# Nanobody mutants against an NHL repeat protein from Adineta steineri

Target, the NHL repeat protein (possibly one domain of it): MNVTSCFGLFVDINDSLYCSMCDDHQVVKRSPNDPLMASNRVAAGIGRAGSASNQLNNPVGIFVDVNMDLYVADSFNNRVQLFQPGELNGLTVAGSKSLNPTITLGYPTGILLDAEKYLFIVDRGNHRIVGSGLNGFRCLVGCDGRGSQSNQLSNPFSFSFDRSGNMFVTDESNHRIQKFQYFKESCEKIKKKNYHRKLG

Starting nanobody, numbered sequentially like the target: DVQLQESGGGLVQAGGSLRLSCAASGSISNLSVMGWWRQAPGKEREFVARIIGGTTPTLADSVKGRFTISIDSAENTLALQMNRLKPEDTAVYYCFAYRYRRYWGQGTQVTVSS

Predicted complex (target, then binder):
Amino acid sequence: MNVTSCFGLFVDINDSLYCSMCDDHQVVKRSPNDPLMASNRVAAGIGRAGSASNQLNNPVGIFVDVNMDLYVADSFNNRVQLFQPGELNGLTVAGSKSLNPTITLGYPTGILLDAEKYLFIVDRGNHRIVGSGLNGFRCLVGCDGRGSQSNQLSNPFSFSFDRSGNMFVTDESNHRIQKFQYFKESCEKIKKKNYHRKLG
Amino acid sequence: DVQLQESGGGLVQAGGSLRLSCAASGSISNLSVMGWWRQAPGKEREFVARIIGGTTPTLADSVKGRFTISIDSAENTLALQMNRLKPEDTAVYYCFAYRYRRYWGQGTQVTVSS
Repeated sequence: MNVTSCFGLFVDINDSLYCSMCDDHQVVKRSPNDPLMASNRVAAGIGRAGSASNQLNNPVGIFVDVNMDLYVADSFNNRVQLFQPGELNGLTVAGSKSLNPTITLGYPTGILLDAEKYLFIVDRGNHRIVGSGLNGFRCLVGCDGRGSQSNQLSNPFSFSFDRSGNMFVTDESNHRIQKFQYFKESCEKIKKKNYHRKLG
Repeated sequence: DVQLQESGGGLVQAGGSLRLSCAASGSISNLSVMGWWRQAPGKEREFVARIIGGTTPTLADSVKGRFTISIDSAENTLALQMNRLKPEDTAVYYCFAYRYRRYWGQGTQVTVSS
């Protein structure tokens, strides 16, 4: 696997490597026990762009949970797909034609799940980060429109959490990395420690 | 949050039938996807069947024609009818649901003796 051609890379808990092949409209997987000469296995997509449940169009972000559920930011289809092991057809869990009412996405790129399995999405074309909860998706960062202010983003591409729960967002068109403190659990902690740091 | 509880597992001879049930703690009509996975010893979990919004079900090729999945909204349960069981169907069967996140049941053992 040539990792320099991957738009997204992910290593699961079994040390298997996943690569989103943007130009091939698929996600491929290689396990550490695969023979050196073995072809990469196709984990999602059929190698042709399209919007059917077994297709992808310019996939970017990848996340694989401990149950080997594969989440893919299907960027040019404005959706996030979930592929369960052994199933070729994905479930649309966010965006265009999603199973539940969700939020409209524009070219999603980055995705992560938190410890409670809620989905967080870099909604690049809408210049924001969105996250799911019990009652659906909500905007978390960049909710006042595109811009360069401390609470705004411009064409964000990826993000991550640190061990303290801070979000680090690549705010690509502002040429900076931004840090946001994410408080979801305690109003008292939010009131007493309501500091937000920016990384520019 | 949704809690899922499976029942109906057990020991059955090859060629026999079992019916699994999955009860949900909240209204099943609020779950957009429900279904069944299974895990045999030493193997990864694999998809068995799912139903989206109570409509057309999808079944794995290995169980088509033998298994039927259904939702009973009045009883608030998901069912898996398993006919013509084979030893290869021996596994722990898990109920799952999806609404903005994945929910799993605890699993029920199905053992098919030859």

All structures and rankings here come from structure prediction, and none was measured in an experiment.

## R50S and T58V

The R50S, T58V mutant ranked lower than the starting design, which remained the reference. In CDR2, Arg50 had hydrogen-bonded to target Gln84 and rested against Glu87 and Leu91, while Thr58 had no regular partner. The mutant could not be placed reliably on the target, possibly because serine is too short to span those three residues.

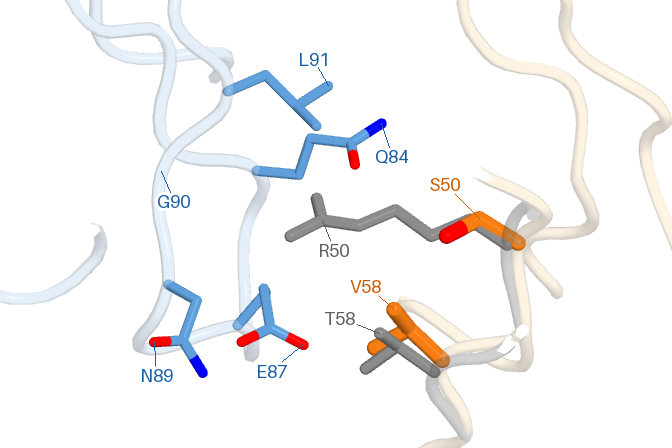
R50S and T58V overlaid on the reference pose near target Gln84, Glu87 and Leu91, with old side chains gray, new ones orange and target residues blue. Here and below, any dashes link polar atoms that lie close in one sampled model; the text follows the consensus of the predictions, so the two can differ.

## R50H and Y100A

Combining R50H with Y100A also gave a lower rank, and the binding mode became uncertain. Tyr100 in CDR3 had lain against target Asn100, Gly136 and Phe137, hydrogen-bonding to the Pro101 backbone and, through its own backbone, to Ser132. Alanine removed that ring and histidine shortened the reach of position 50, so either could have been responsible.

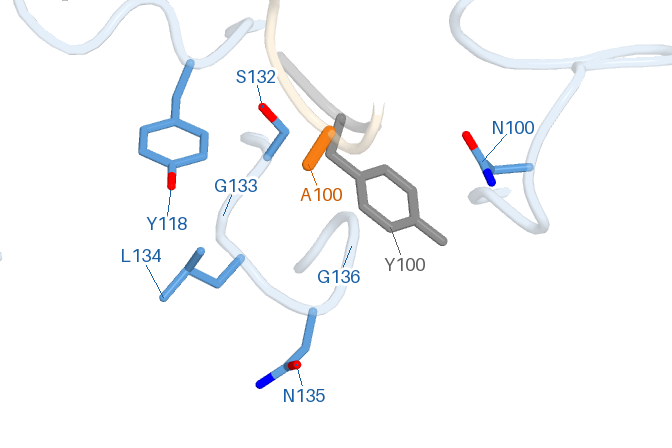
Y100A overlaid on the reference pose, with target Asn100, Ser132 and Gly136.

## S32T, R101F and R102K

The mutant carrying S32T, R101F and R102K ranked below the reference, with no dependable placement. Ser32 in CDR1 had touched target Leu99 and hydrogen-bonded to Asn100. In CDR3, Arg101 had hydrogen-bonded to the target's Glu116 backbone alongside Lys117 and Tyr118, and Arg102 had formed a salt bridge with target Asp69. Phenylalanine's ring cannot donate that hydrogen bond, although the two milder changes may also have mattered.

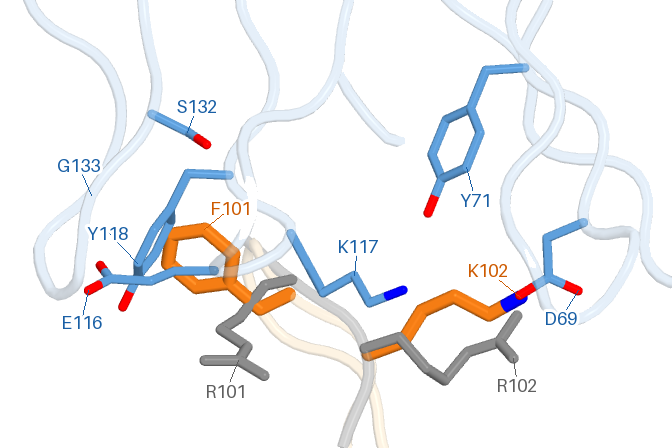
R101F and R102K overlaid on the reference pose, near target Asp69, Glu116, Lys117 and Tyr118.

## S32D and Y103N

S32D with Y103N ranked lower and left the docking unresolved. Aspartate put a charge where the small, neutral Ser32 had met target Leu99 and Asn100, which may have been costly beside a leucine. Binder Tyr103 had made no lasting target contact, though it could have supported the shape of CDR3.

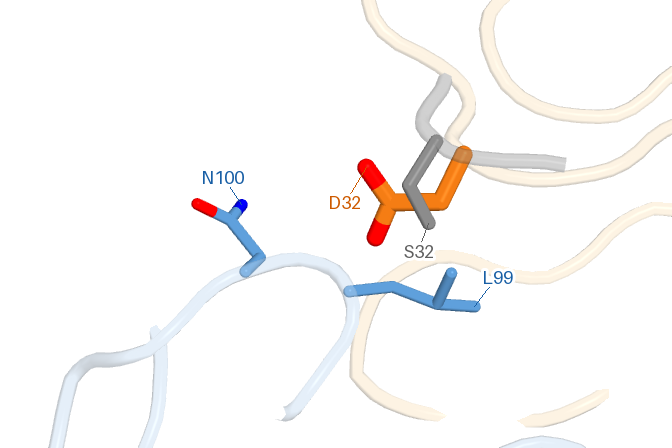
S32D beside target Leu99 and Asn100.

## R99W and Y103F

A lower rank followed R99W and Y103F, again without a trustworthy pose. Binder Arg99 had only grazed target Asn100, and Tyr103 lost just its hydroxyl. Such sparse contacts did not explain the result.

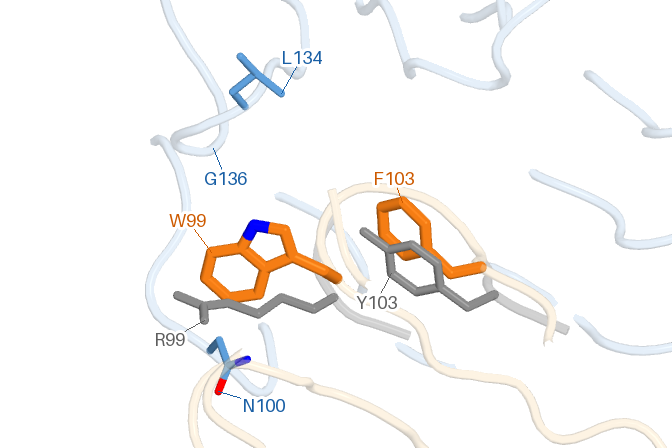
R99W and Y103F, with target Asn100, Leu134 and Gly136.

## V33S, Y98R and Y103F

Together, V33S, Y98R and Y103F ranked lower, and the prediction did not settle on a complex. Val33 in CDR1 had sat against target Leu91 and Leu99, and Tyr98 in CDR3 against target Leu82 and Val93. A hydroxyl and a positive charge were probably poor matches for this hydrophobic patch.

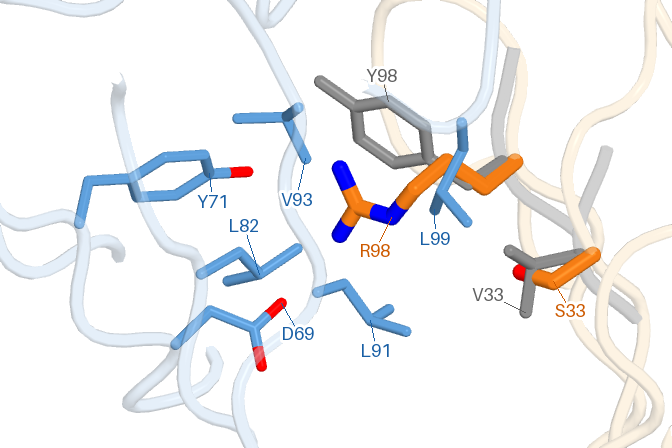
V33S and Y98R overlaid on the reference pose, near target Leu82, Leu91, Val93 and Leu99.

## Y98H and R99L

The Y98H, R99L mutant fell below the reference, its position on the target uncertain. Histidine is smaller and more polar than tyrosine and may have covered target Leu82 and Val93 less well. Leucine also removed the charge from binder position 99, so the cause was not isolated.

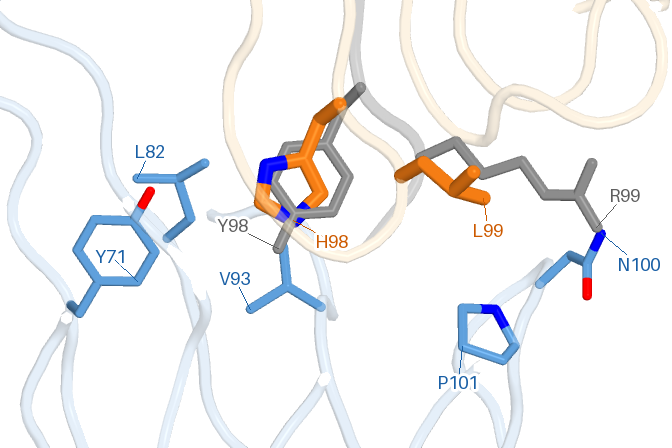
Y98H and R99L, with target Leu82, Val93 and Asn100.

## R99G, Y100P and R101K

Changing three consecutive CDR3 residues through R99G, Y100P and R101K lowered the rank and yielded no reliable complex. Proline lacks both the aromatic ring and the backbone NH of Tyr100, and the neighboring glycine could have loosened the loop. Lysine kept the charge of Arg101 but might not have reached the target's Glu116 backbone.

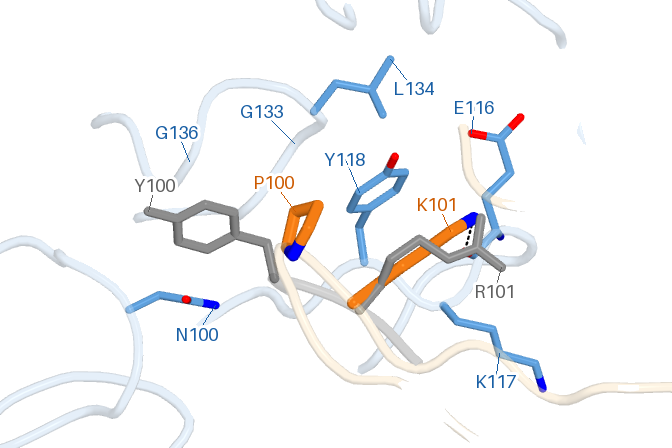
Y100P and R101K near target Asn100, Glu116, Tyr118 and Gly136.

## R50N and Y103N

With R50N and Y103N, the design ranked lower and could not be docked convincingly. Asparagine can hydrogen-bond, but it probably lacked the length that had let Arg50 reach target Gln84 while lying along Glu87 and Leu91. A contribution from Y103N could not be excluded. The starting design was still the reference.

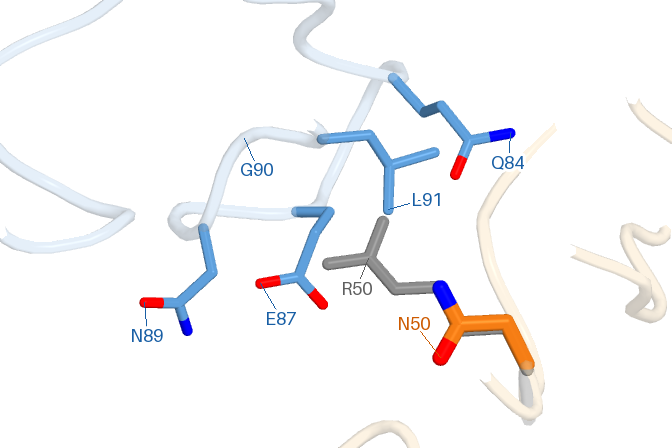
R50N overlaid on the reference pose, with target Gln84, Glu87 and Leu91.

## V33A and T58S

The V33A, T58S mutant ranked far higher and became the reference. Ala33 kept contact with target Leu91 but gave up Leu99, and Ser58 brushed target Glu87. Elsewhere, binder Arg102 added close contact to its salt bridge with target Asp69, while framework Trp37 lost target Gln84. Smaller side chains may have let the nanobody seat more comfortably, but these modest shifts did not account for so large a gain.

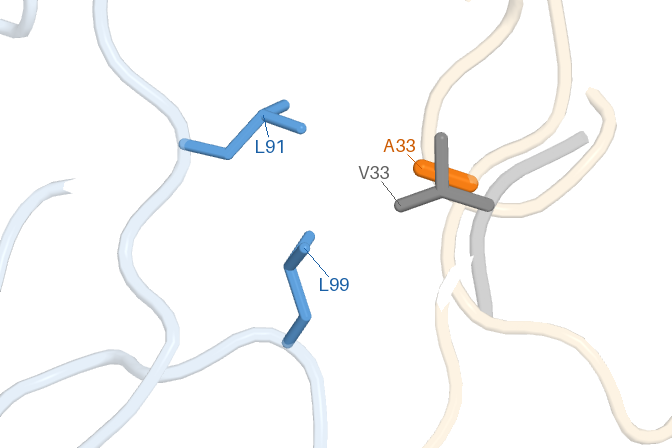
V33A with target Leu91 and Leu99.

## L31F, P57I and R102L

Adding L31F, P57I and R102L raised the rank, and all three were carried forward. Positions 31 and 57 had no consistent target contact before or after. Leu102 gave up the salt bridge but stayed against target Asp69 and also reached Leu82, suggesting that nonpolar contact could stand in for charge pairing here. Binder Tyr98 lost target Leu82, and binder Tyr100 exchanged target Phe137 for Leu134. Indirect effects from the other two mutations remained possible.

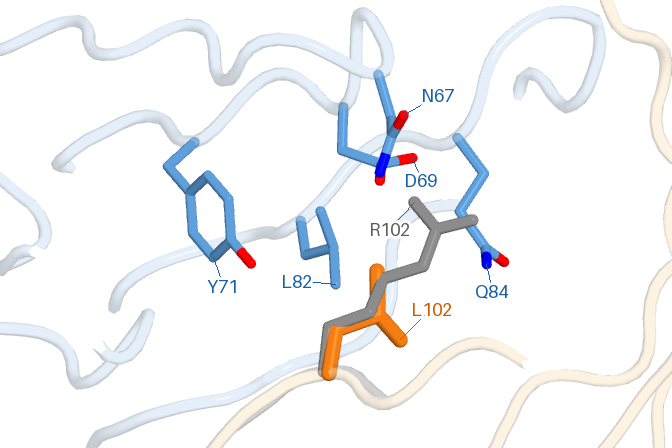
R102L among target Asp69, Tyr71 and Leu82.

## R50N and R99W

On this new reference, R50N with R99W ranked lower. Arg50 had hydrogen-bonded to target Gln84 and the Asn89 backbone while touching Glu87 and Leu91, whereas Asn50 held no stable contact. Binder Trp99 settled against target Asn100, and binder Ala33 and Tyr98 gained contacts with the target's leucines, but Tyr100 lost target Thr102 and Leu134. The loss of arginine's reach was a likely cause, consistent with the earlier mutants at position 50.

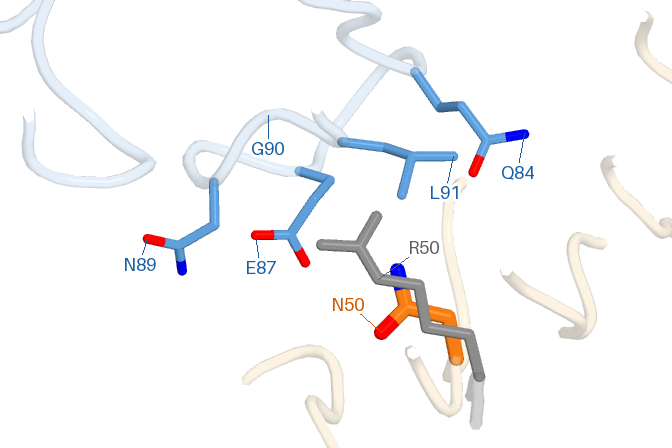
R50N near target Gln84, Glu87, Asn89 and Leu91.

## N30S and T56E

N30S and T56E ranked higher, making this mutant the reference. Neither position, in CDR1 and CDR2 respectively, engaged the target steadily before or after. The contacts offered no explanation, though loop shape or surface charge might have played a part.

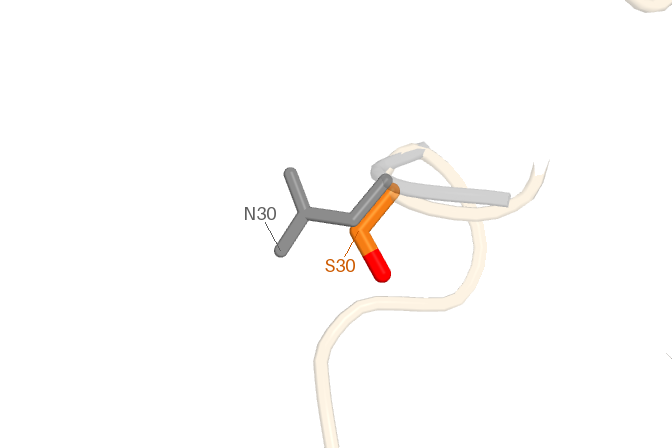
N30S, with no target residue close enough to be drawn.

## Y98L, Y100A and L102I

The Y98L, Y100A, L102I mutant ranked far lower and was dropped. Binder Tyr100 had touched target Asn100, Thr102, Tyr118, Gly136 and Phe137. Alanine kept only Gly136 and the backbone hydrogen bond to Ser132, losing the one to Asn100. Binder Leu98 retained target Val93 and traded Leu99 for Leu91, while Ile102 merely skimmed Asp69, Leu82 and their neighbors. Binder Ser32 also lost its hydrogen bond to target Asn100. Removing the Tyr100 ring plausibly cost the most, but it was not tested alone.

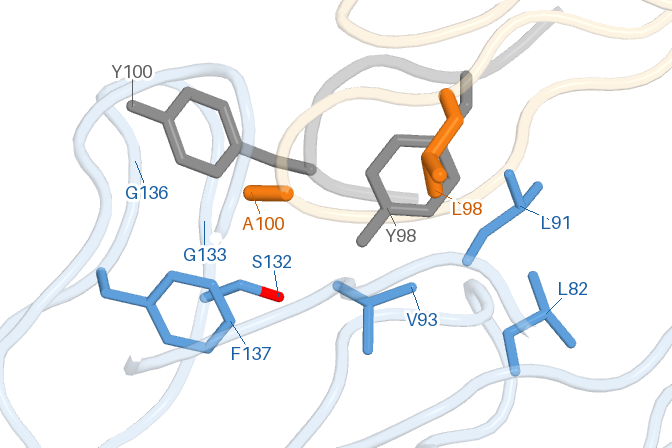
Y98L and Y100A, with target Leu91, Val93, Ser132, Gly136 and Phe137.

## I52L, Y98S and R101S

I52L, Y98S and R101S together ranked lower, leaving the reference unchanged. Leu52 in CDR2 met target Leu91 more faintly than isoleucine had, and Ser98 made only glancing contacts with the hydrophobic patch. Ser101 touched target Tyr71 and Lys117 and hydrogen-bonded to the Lys117 backbone, but lost Glu116 and Tyr118. Framework Phe47 let go of target Pro85 and Glu87, and Arg50 lost its bond to Gln84, suggesting a shift across the wider interface.

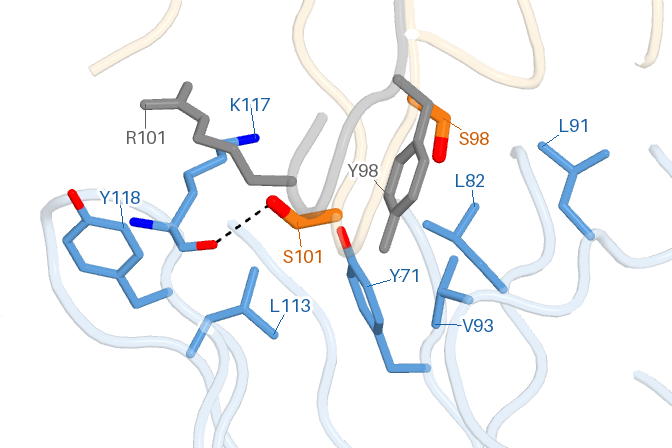
Y98S and R101S near target Tyr71, Val93, Lys117 and Tyr118.

## The final design

The best design was the N30S, T56E mutant, which also carried L31F, V33A, P57I, T58S and R102L. It ranked far higher than the start, and its interface was predicted with confidence.

Final sequence: DVQLQESGGGLVQAGGSLRLSCAASGSISSFSAMGWWRQAPGKEREFVARIIGGTEISLADSVKGRFTISIDSAENTLALQMNRLKPEDTAVYYCFAYRYRLYWGQGTQVTVSS

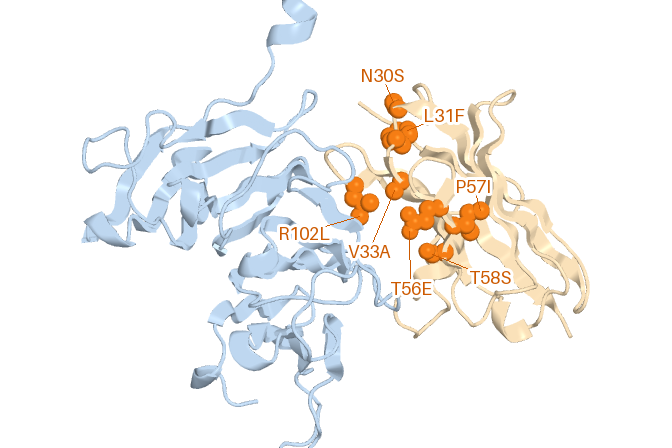
The final complex, with the target pale blue, the binder pale orange and side chains that differ from the start as orange spheres.

## What the predictions favored

Because mutations were always combined, these preferences were inferences. CDR3 carried much of the modelled interface. The predictions favored a large aromatic side chain at binder position 100, where tyrosine spanned target Asn100, Thr102, Tyr118, Gly136 and Phe137. They also favored Tyr98 over target Val93 and Leu99, and a long hydrogen-bond donor, Arg101, at the target's Glu116 backbone. Binder Arg99 ended up hydrogen-bonded to the target's Leu134 backbone, and a nonpolar Leu102 suited target Asp69 and Leu82 without a salt bridge.

In CDR2, the favored residues were the long Arg50, bonded to target Gln84 and the Asn89 backbone, and the hydrophobic Ile52 against target Leu91. In CDR1, small neutral residues did best: Ser32 at target Leu99 and Asn100, with Ala33 beside it. Binder Phe47, Phe96 and Trp104, never varied, added contacts with target Pro85 and Glu87, Gln84, and Asn67 respectively.

The predictions argued against shortening Arg50, removing the Tyr100 ring, or replacing Tyr98, Arg99 or Arg101, since every mutant that did so ranked lower. Higher ranks came with those residues intact and changes made around them.